User: This site on a MoaD/ThiS family protein from Sphingobacterium mixes oily side chains, charges and exposed backbone. How does a nanobody cover it without leaving polar groups buried and unpaired?

The target sequence is MKIKVRAFGPLLDVMESEFFVEASDTKALVDVLIQQFPGMADRKIAVAVNGKITNTLVKLQDQDTVALLPPYSGG

The starting nanobody is QVQLVETGGGLVQAGGSLRLSCAASGNIYRILIMGWYRQAPGKQRELVAAITDDGGTNYADSVQGRFTISRDNAKNAVYLQMNSLTPEDTAVYFCNAIVVKPSDLRDLDEYWGQGTQVTVSS

Backbone model:
């Protein structure tokens, strides 16, 4: 599964704004990104899959887009 | 293709309040996040507050309890109520939006306003 990754906000200090990784789900994706970008390991992040913020593990399909965002609470 | 316009900046004495507004216009399908960043002279731009389309919020530690972000989804607008202002809050404040791309609903774009000056005098 080839996943487009989009990074926003302070994460642009650590990684490029757009790139591709292989991952089967959102947990595997975050694990891969921590290995590639060690500066990410101690940062809190929120994840959106295909334009929808998710708080749970989401299985990924080929050509899915995952956005990495600052964390949010409340709402 | 999306424009953000800030209003409400100005000069205020320490301890005072200001309310910033930002409206988005253009080809808008759905705005996922709206928020405010600020930049003081000689410093990097920093997040002040952001709010998601379902009401989740994120505040910088330095403004927690003093600033309140709110959003009107019908007007595609975001507001920042700034209370108990100090000179350290002096900066250019920029509206920010992360929007779902109309051309690819799986992807996002990011837009910035031109900035509005907030100056807090002692």
């Amino acid at each position: 599964m080839k996943i487009k990754v989009r990074a926003f906000g302070p994460l642009l200090d650590v990684m490029e704004s757009e790139f591709f990784v292989e991952a089967s789900d959102t947990k595997a994706l975050v694990d891969v990104l921590i290995q590639q970008f060690p500066g990410m390991a101690d940062r809190k992040i929120a994840v959106a899959v295909n334009g929808k913020i998710t708080n749970t593990l989401v299985k990924l399909q080929d050509q899915d887009t995952v956005a990495l965002l600052p964390p949010y609470s409340g709402g | 293709q999306v424009q953000l316009v800030e209003t409400g900046g100005g000069l205020v004495q320490a301890g005072g309040s200001l309310r910033l507004s930002c409206a988005a216009s253009g080809n808008i399908y759905r705005i996922l996040i709206m928020g405010w960043y600020r930049q003081a002279p000689g410093k990097q731009r920093e997040l002040v507050a952001a709010i998601t389309d379902d009401g989740g919020t994120n505040y910088a530690d330095s403004v927690q309890g003093r600033f309140t972000i709110s959003r009107d989804n019908a007007k595609n607008a975001v507001y920042l109520q700034m209370n108990s202002l100090t000179p350290e809050d002096t900066a250019v404040y920029f509206c920010n939006a992360i929007v779902v791309k109309p051309s690819d609903l799986r992807d996002l774009d990011e837009y910035w306003g031109q900035g509005t000056q907030v100056t807090v005098s002692s």

Reply: It needs to match both shape and chemistry. All structures and binding effects here are computed estimates, untested by experiment. Numbering is sequential along each chain, with no antibody scheme. Each trial is compared with the parent sequence, meaning the best design so far.

User: In the binder, are leucine in place of Asn58 and tyrosine in place of Arg106 expected to enhance or reduce affinity?

Reply: They are expected to reduce it sharply. In the parent sequence, Asn58 in CDR2 rests against target Tyr72, while Arg106 in CDR3 lies against target Asn50 and hydrogen-bonds to the Gln63 backbone. The variant has no reliable binding pose, so its contacts cannot show which mutation is responsible.

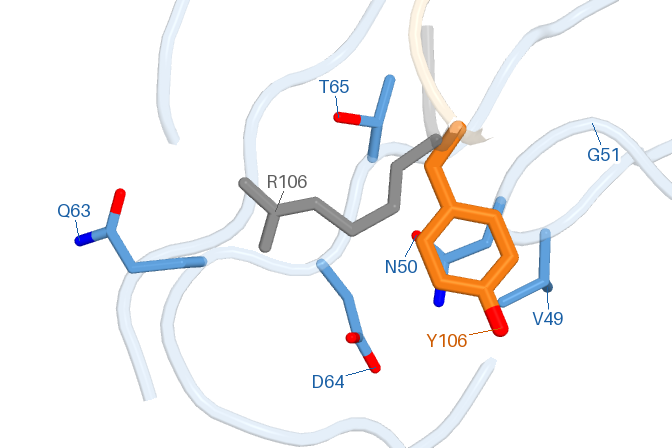
Tyrosine in place of Arg106, overlaid on the parent pose near target Asn50 and Gln63, with the old side chain gray, the new one orange and target residues blue. Here and below, any dashes link polar atoms that lie close in one sampled model; the description keeps to bonds found in a majority of the models.

User: Would methionine in place of Asn58 and histidine in place of Arg106 help or hurt the interaction?

Reply: They are predicted to hurt. Met58 still meets target Tyr72 and His106 still meets Asn50, but the bond to Gln63 is gone. Histidine is shorter than arginine and mostly uncharged, and methionine gives up asparagine's polar amide. Either could contribute.

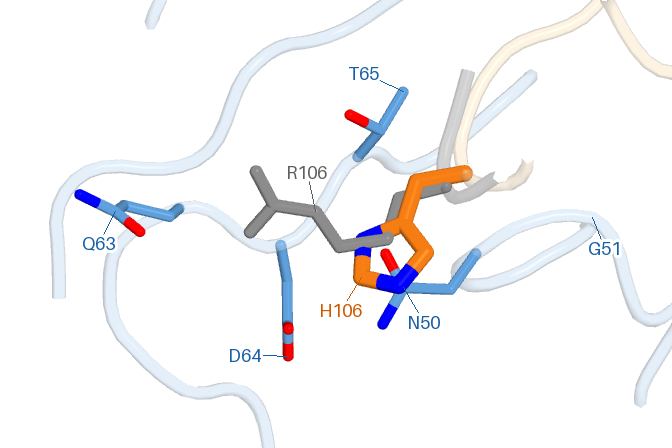
Histidine in place of Arg106, near target Asn50 and Gln63.

User: Suppose someone swapped in tyrosine in place of Gly56 and asparagine in place of Asp107. Would that be an upgrade?

Reply: No, a large predicted downgrade, with no dependable pose. Gly56 in CDR2 only grazes the target's tail, Tyr72 through Gly75, and a ring might crowd it. Asp107 in CDR3 forms salt bridges with target Lys4 and Arg6, which neutral asparagine cannot make despite its similar shape.

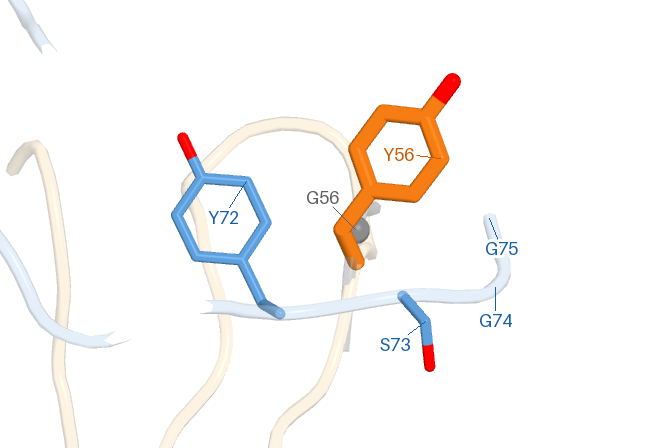
Tyrosine in place of Gly56, with target Tyr72 through Gly75.

User: Do methionine in place of Val100 and methionine in place of Leu105 compromise recognition of the target?

Reply: Yes, recognition is predicted to suffer. Both lie in CDR3 at the fringe of the interface. Val100 brushes target Gly51, whereas Met100 finds no consistent partner, and position 105 only skims target Asn50 before and after. Such small contact changes don't readily explain the loss.

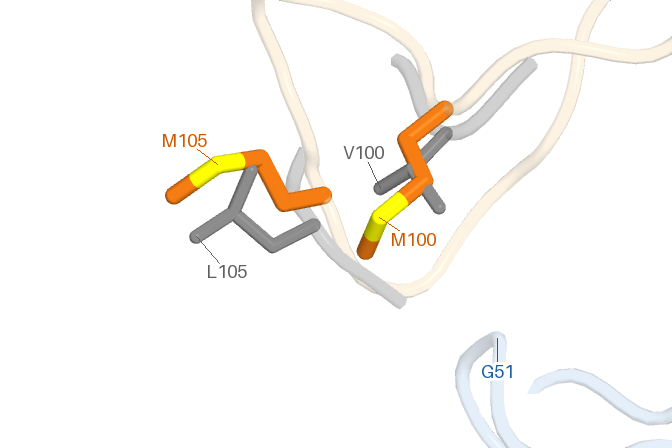
Methionines in place of Val100 and Leu105, with target Gly51.

User: What do isoleucine in place of Thr52 and isoleucine in place of Leu108 do to affinity?

Reply: They lower it in the prediction. Thr52 in CDR2 contacts target Ile53 and Tyr72, but Ile52 keeps only Ile53. Ile108 in CDR3 retains leucine's backbone hydrogen bond to target Arg6 and its contact with Phe8. Elsewhere, the binder gains contacts with target Gly51 and Thr65, but Leu32 leaves target Ile53 and Asp107 loses both salt bridges. A conservative swap may thus disturb its neighbors.

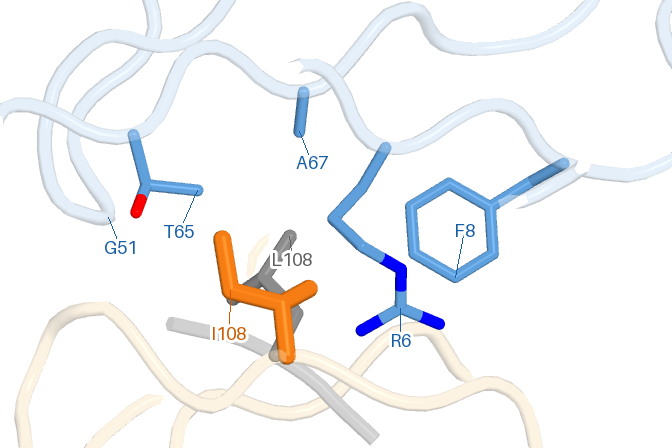
Isoleucine in place of Leu108, near target Arg6 and Phe8.

User: Are alanine in place of Leu32 and tyrosine in place of Ala50 an upgrade over the parent sequence?

Reply: No, they are a predicted downgrade. Ala50 in CDR2 hardly reaches target Tyr72, while Tyr50 lies against Pro70 and Pro71 and hydrogen-bonds to the backbone from Pro70 to Tyr72. In CDR1, however, shortening Leu32 gives up most of its contact with target Ile53, and binder Ile33 loses Tyr72. The new bonds, and a few gains elsewhere, apparently don't repay the lost hydrophobic packing.

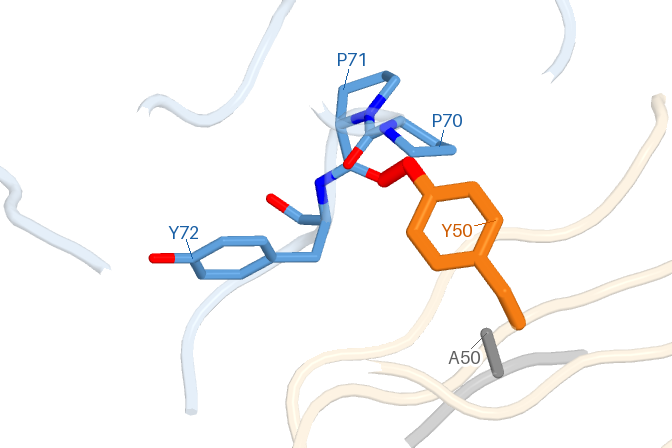
Tyrosine in place of Ala50, with target Pro70, Pro71 and Tyr72.

User: Should aspartate in place of Thr52 and valine in place of Gly56 enhance or reduce affinity?

Reply: They are expected to do neither. Asp52 keeps threonine's contacts with target Ile53 and Tyr72, and Val56 settles against Ser73, which glycine only grazed. Binder Ile33 picks up target Ile53 and Leu108 picks up target Ala67, but Thr57 loses its backbone bond to Ser73. The gains and losses seem to cancel, and the parent sequence stays.

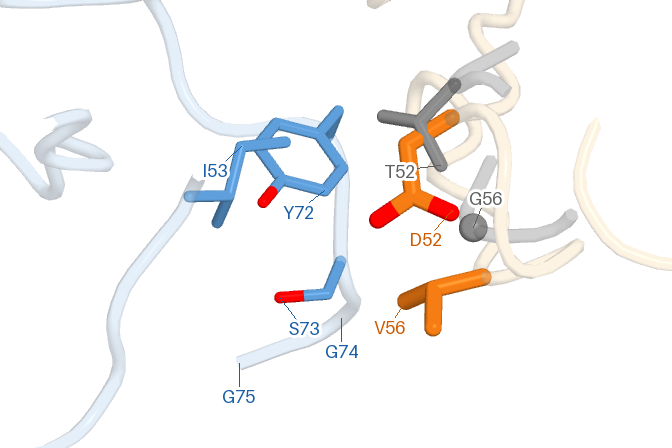
Aspartate in place of Thr52 and valine in place of Gly56, near target Ile53, Tyr72 and Ser73.

User: Would asparagine in place of Asp107 and tyrosine in place of Glu110 help or hurt?

Reply: They are predicted to hurt badly, leaving no trustworthy pose. Glu110 in CDR3 normally rests on target Phe8, and Asn107 again removes the charge facing target Lys4 and Arg6. Both variants carrying Asn107 fare very poorly, which casts suspicion on it without clearing its partners.

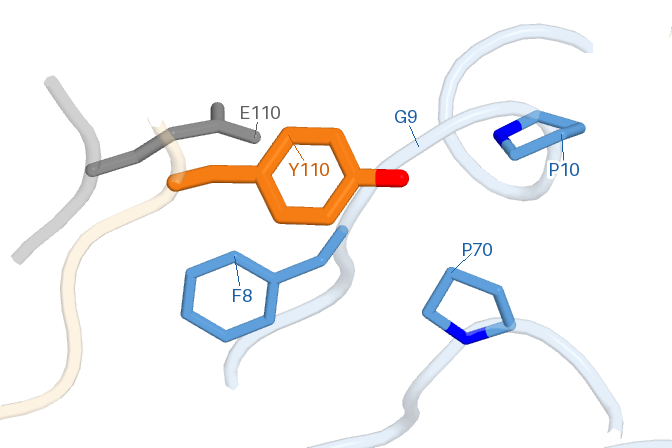
Tyrosine in place of Glu110, near target Phe8, Gly9 and Pro10.

User: Suppose the binder had serine in place of Thr57 and leucine in place of Arg106. Would binding improve?

Reply: No, the prediction is a downgrade. Ser57 in CDR2 keeps the backbone pairing with target Ser73 and adds another hydrogen bond to that residue's backbone. Leu106 stays against target Asn50, exchanging arginine's bond to Gln63 for a backbone bond to Thr65. The contacts give no clear cause, though an oily side chain may suit this polar patch poorly.

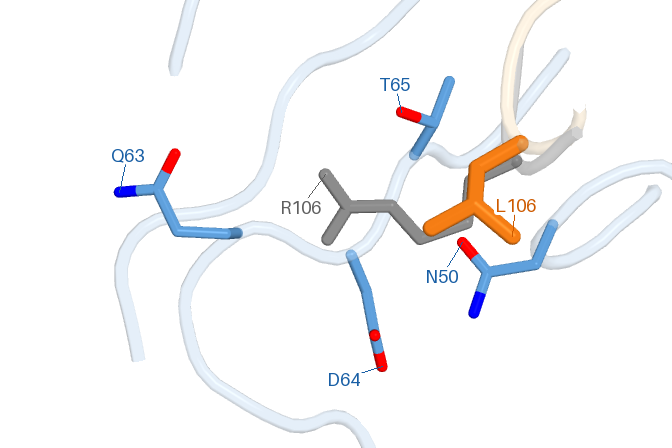
Leucine in place of Arg106, near target Asn50, Gln63 and Thr65.

User: Do leucine in place of Ile98 and lysine in place of Arg106 compromise recognition?

Reply: No, recognition is predicted to improve, and this becomes the parent sequence. Leu98 in CDR3 covers target Phe8 as isoleucine did, Lys106 stays against target Asn50, and binder Ile33 gains target Ile53. The bond to Gln63 disappears here too, so it seems dispensable. Lysine retains a long, positively charged side chain, and leucine may fit the Phe8 ring better, but neither can be credited alone.

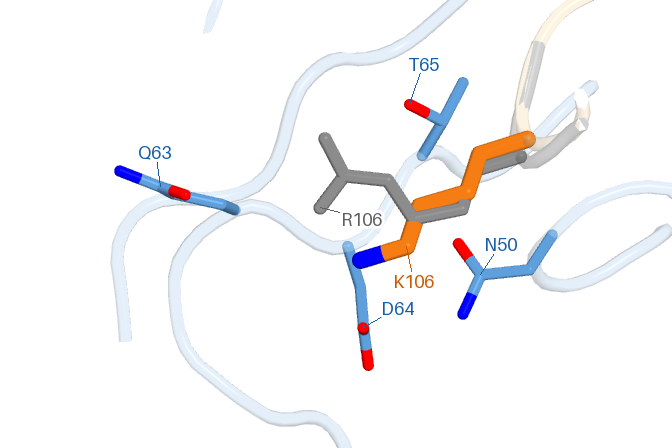
Lysine in place of Arg106, near target Asn50 and Gln63.

User: What do serine in place of Gly55 and proline in place of Asp107 do to affinity?

Reply: They greatly lower predicted affinity, and no convincing pose emerges. Gly55 in CDR2 has no lasting target contact, though its flexibility could matter to the loop. Asp107 pairs with target Lys4 and Arg6 despite the like charge of Glu18 nearby. Proline removes that pairing and also constrains the backbone.

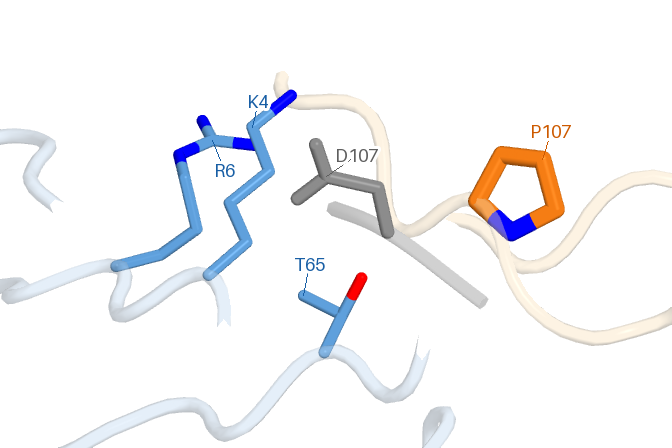
Proline in place of Asp107, near target Lys4 and Arg6.

User: Are phenylalanine in place of Leu98 and tyrosine in place of Asp107 an upgrade over the parent sequence?

Reply: No, they are a steep predicted downgrade, again without a reliable pose. Phenylalanine could in principle stack with target Phe8, but may be too bulky for the space leucine fills. Tyrosine offers no negative charge to target Lys4 and Arg6.

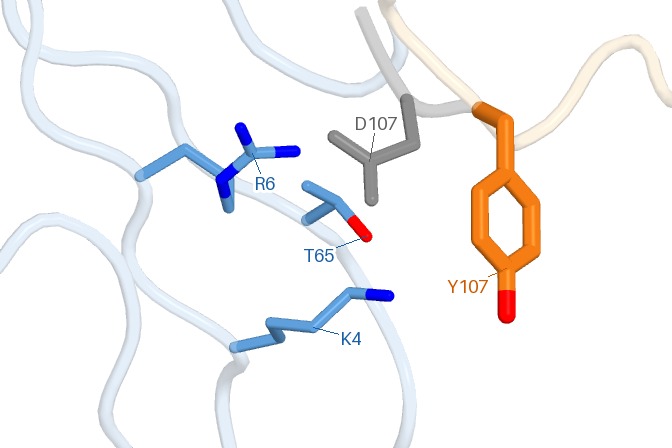
Tyrosine in place of Asp107, overlaid on the parent pose near target Lys4 and Arg6.

User: Are tyrosine in place of Leu32 and methionine in place of Leu98 expected to enhance or reduce affinity?

Reply: They are expected to reduce it greatly, and the nanobody docks differently. Met98 still meets target Phe8. Where Leu32 rested on target Ile53, Tyr32 lies against Leu69, Pro70 and Tyr72 and hydrogen-bonds to the backbone of Pro70 and Pro71. Perhaps the ring cannot fit the original arrangement, so its contacts come at the expense of the overall fit.

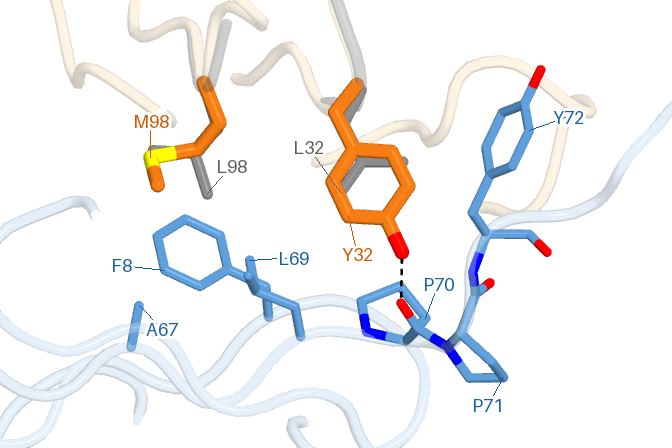
Tyrosine in place of Leu32 and methionine in place of Leu98, with the old binder overlaid on the new pose near target Phe8, Leu69 and Tyr72.

User: Would leucine in place of Ile33 and glycine in place of Asp107 help or hurt?

Reply: They hurt, according to the prediction. Ile33 in CDR1 bridges target Ile53 and Leu69, whereas Leu33 contacts Tyr72 instead. Gly107 loses the salt bridges and merely brushes target Thr65. Binder Leu47 gains target Pro10, and Lys106 makes backbone bonds to target Gly51 and Thr65, but these apparently fail to compensate.

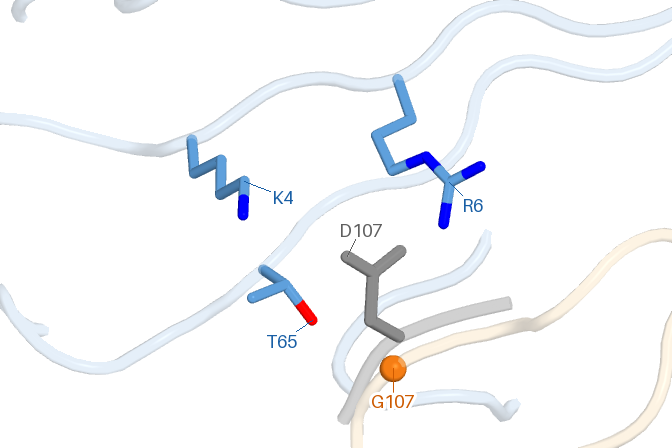
Glycine in place of Asp107, near target Lys4, Arg6 and Thr65.

User: Suppose someone put aspartate in place of Gly55 and valine in place of Leu98. Would that be an upgrade?

Reply: No, a predicted downgrade. Asp55 comes only faintly into contact with target Ser73 through Gly75. Val98 still meets target Phe8, but binder Ile33 loses target Ile53. The shorter valine may fill the space less well, or aspartate may strain the loop.

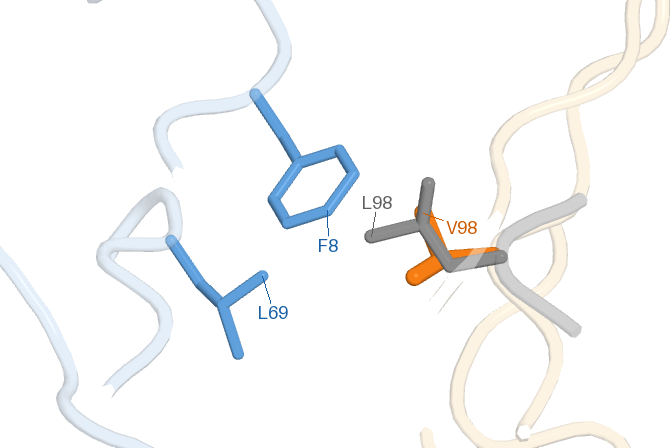
Valine in place of Leu98, with target Phe8 and Leu69.

User: Do threonine in place of Asp107 and isoleucine in place of Leu108 compromise recognition?

Reply: Yes, in the model they do. Thr107 only grazes target Arg6, and the salt bridges are gone. Ile108 keeps its contacts with target Arg6 and Phe8 and adds Gly51, while binder Ile33 loses target Ile53. Binder Lys101 no longer sits near the like charge of Arg6, but that relief and a few new contacts seem too little to offset the losses.

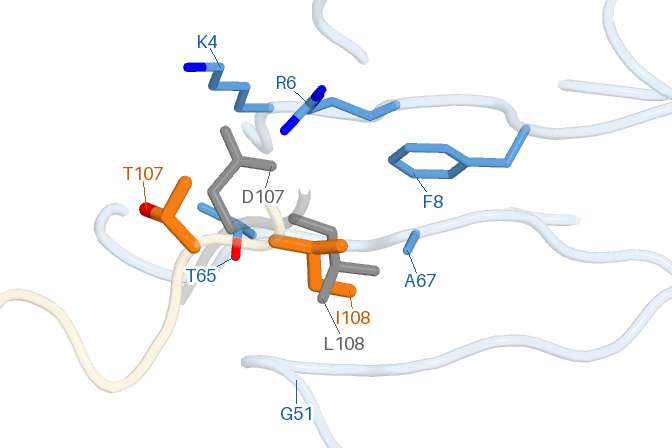
Threonine in place of Asp107 and isoleucine in place of Leu108, near target Lys4, Arg6 and Phe8.

User: What do serine in place of Thr57 and serine in place of Asn58 do to affinity?

Reply: They raise predicted affinity, and both are carried forward. In the current parent sequence, Thr57 no longer holds a steady contact, and Ser57 restores the backbone pairing with target Ser73. Ser58, like Asn58 in this parent, hydrogen-bonds to the target's Pro71 backbone and rests against Tyr72. Smaller polar side chains may let CDR2 lie closer to the tail. Ser57 also appeared in a poorer variant alongside Leu106, so it guarantees nothing by itself.

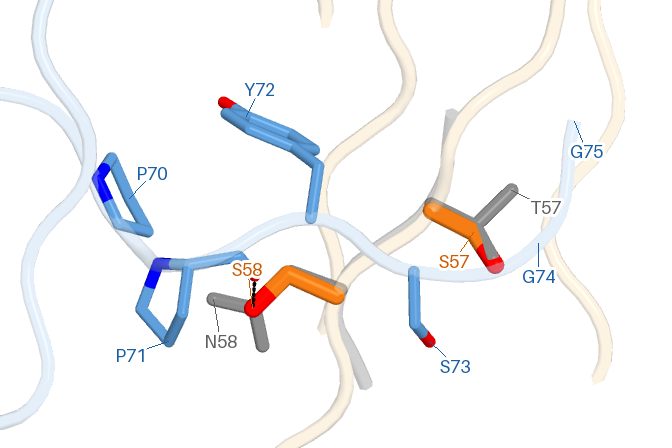
Serines in place of Thr57 and Asn58, near target Pro71, Tyr72 and Ser73.

User: Which design comes out best overall?

Reply: The one carrying Ser57, Ser58, Leu98 and Lys106. It is predicted to bind far better than the starting nanobody, with a confidently modeled interface.

Its sequence is QVQLVETGGGLVQAGGSLRLSCAASGNIYRILIMGWYRQAPGKQRELVAAITDDGGSSYADSVQGRFTISRDNAKNAVYLQMNSLTPEDTAVYFCNALVVKPSDLKDLDEYWGQGTQVTVSS

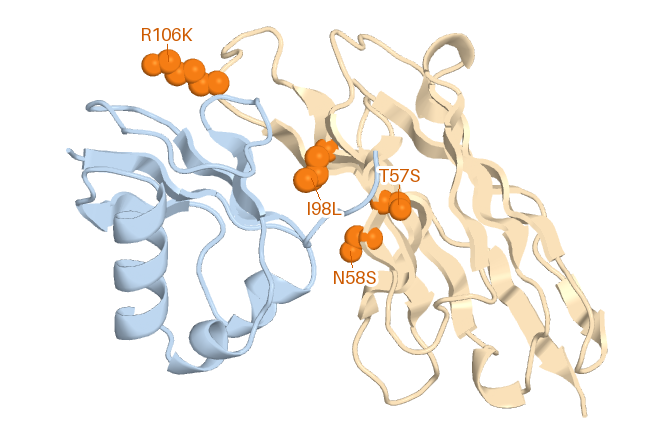
The final complex, with the target pale blue, the binder pale orange and the side chains that differ from the start as orange spheres.

User: What does this target want from a binder?

Reply: The predictions favor a negative charge at binder position 107, facing target Lys4 and Arg6. Every variant lacking that aspartate fares worse, although each carries a second mutation. They also favor medium-sized aliphatic side chains on the hydrophobic surface: Leu98 and Leu108 on target Phe8, Leu32 on Ile53, and Ile33 across Ile53, Leu69 and Tyr72. Along the target's tail, they favor small polar residues at 57 and 58 that bond to its backbone, and beside target Asn50, a long, positively charged residue at 106.

The modeled results argue against neutralizing position 107 or introducing aromatic rings, since every variant with a new tyrosine or phenylalanine does worse. They also discourage accepting extra hydrogen bonds at the cost of the existing packing and salt bridges.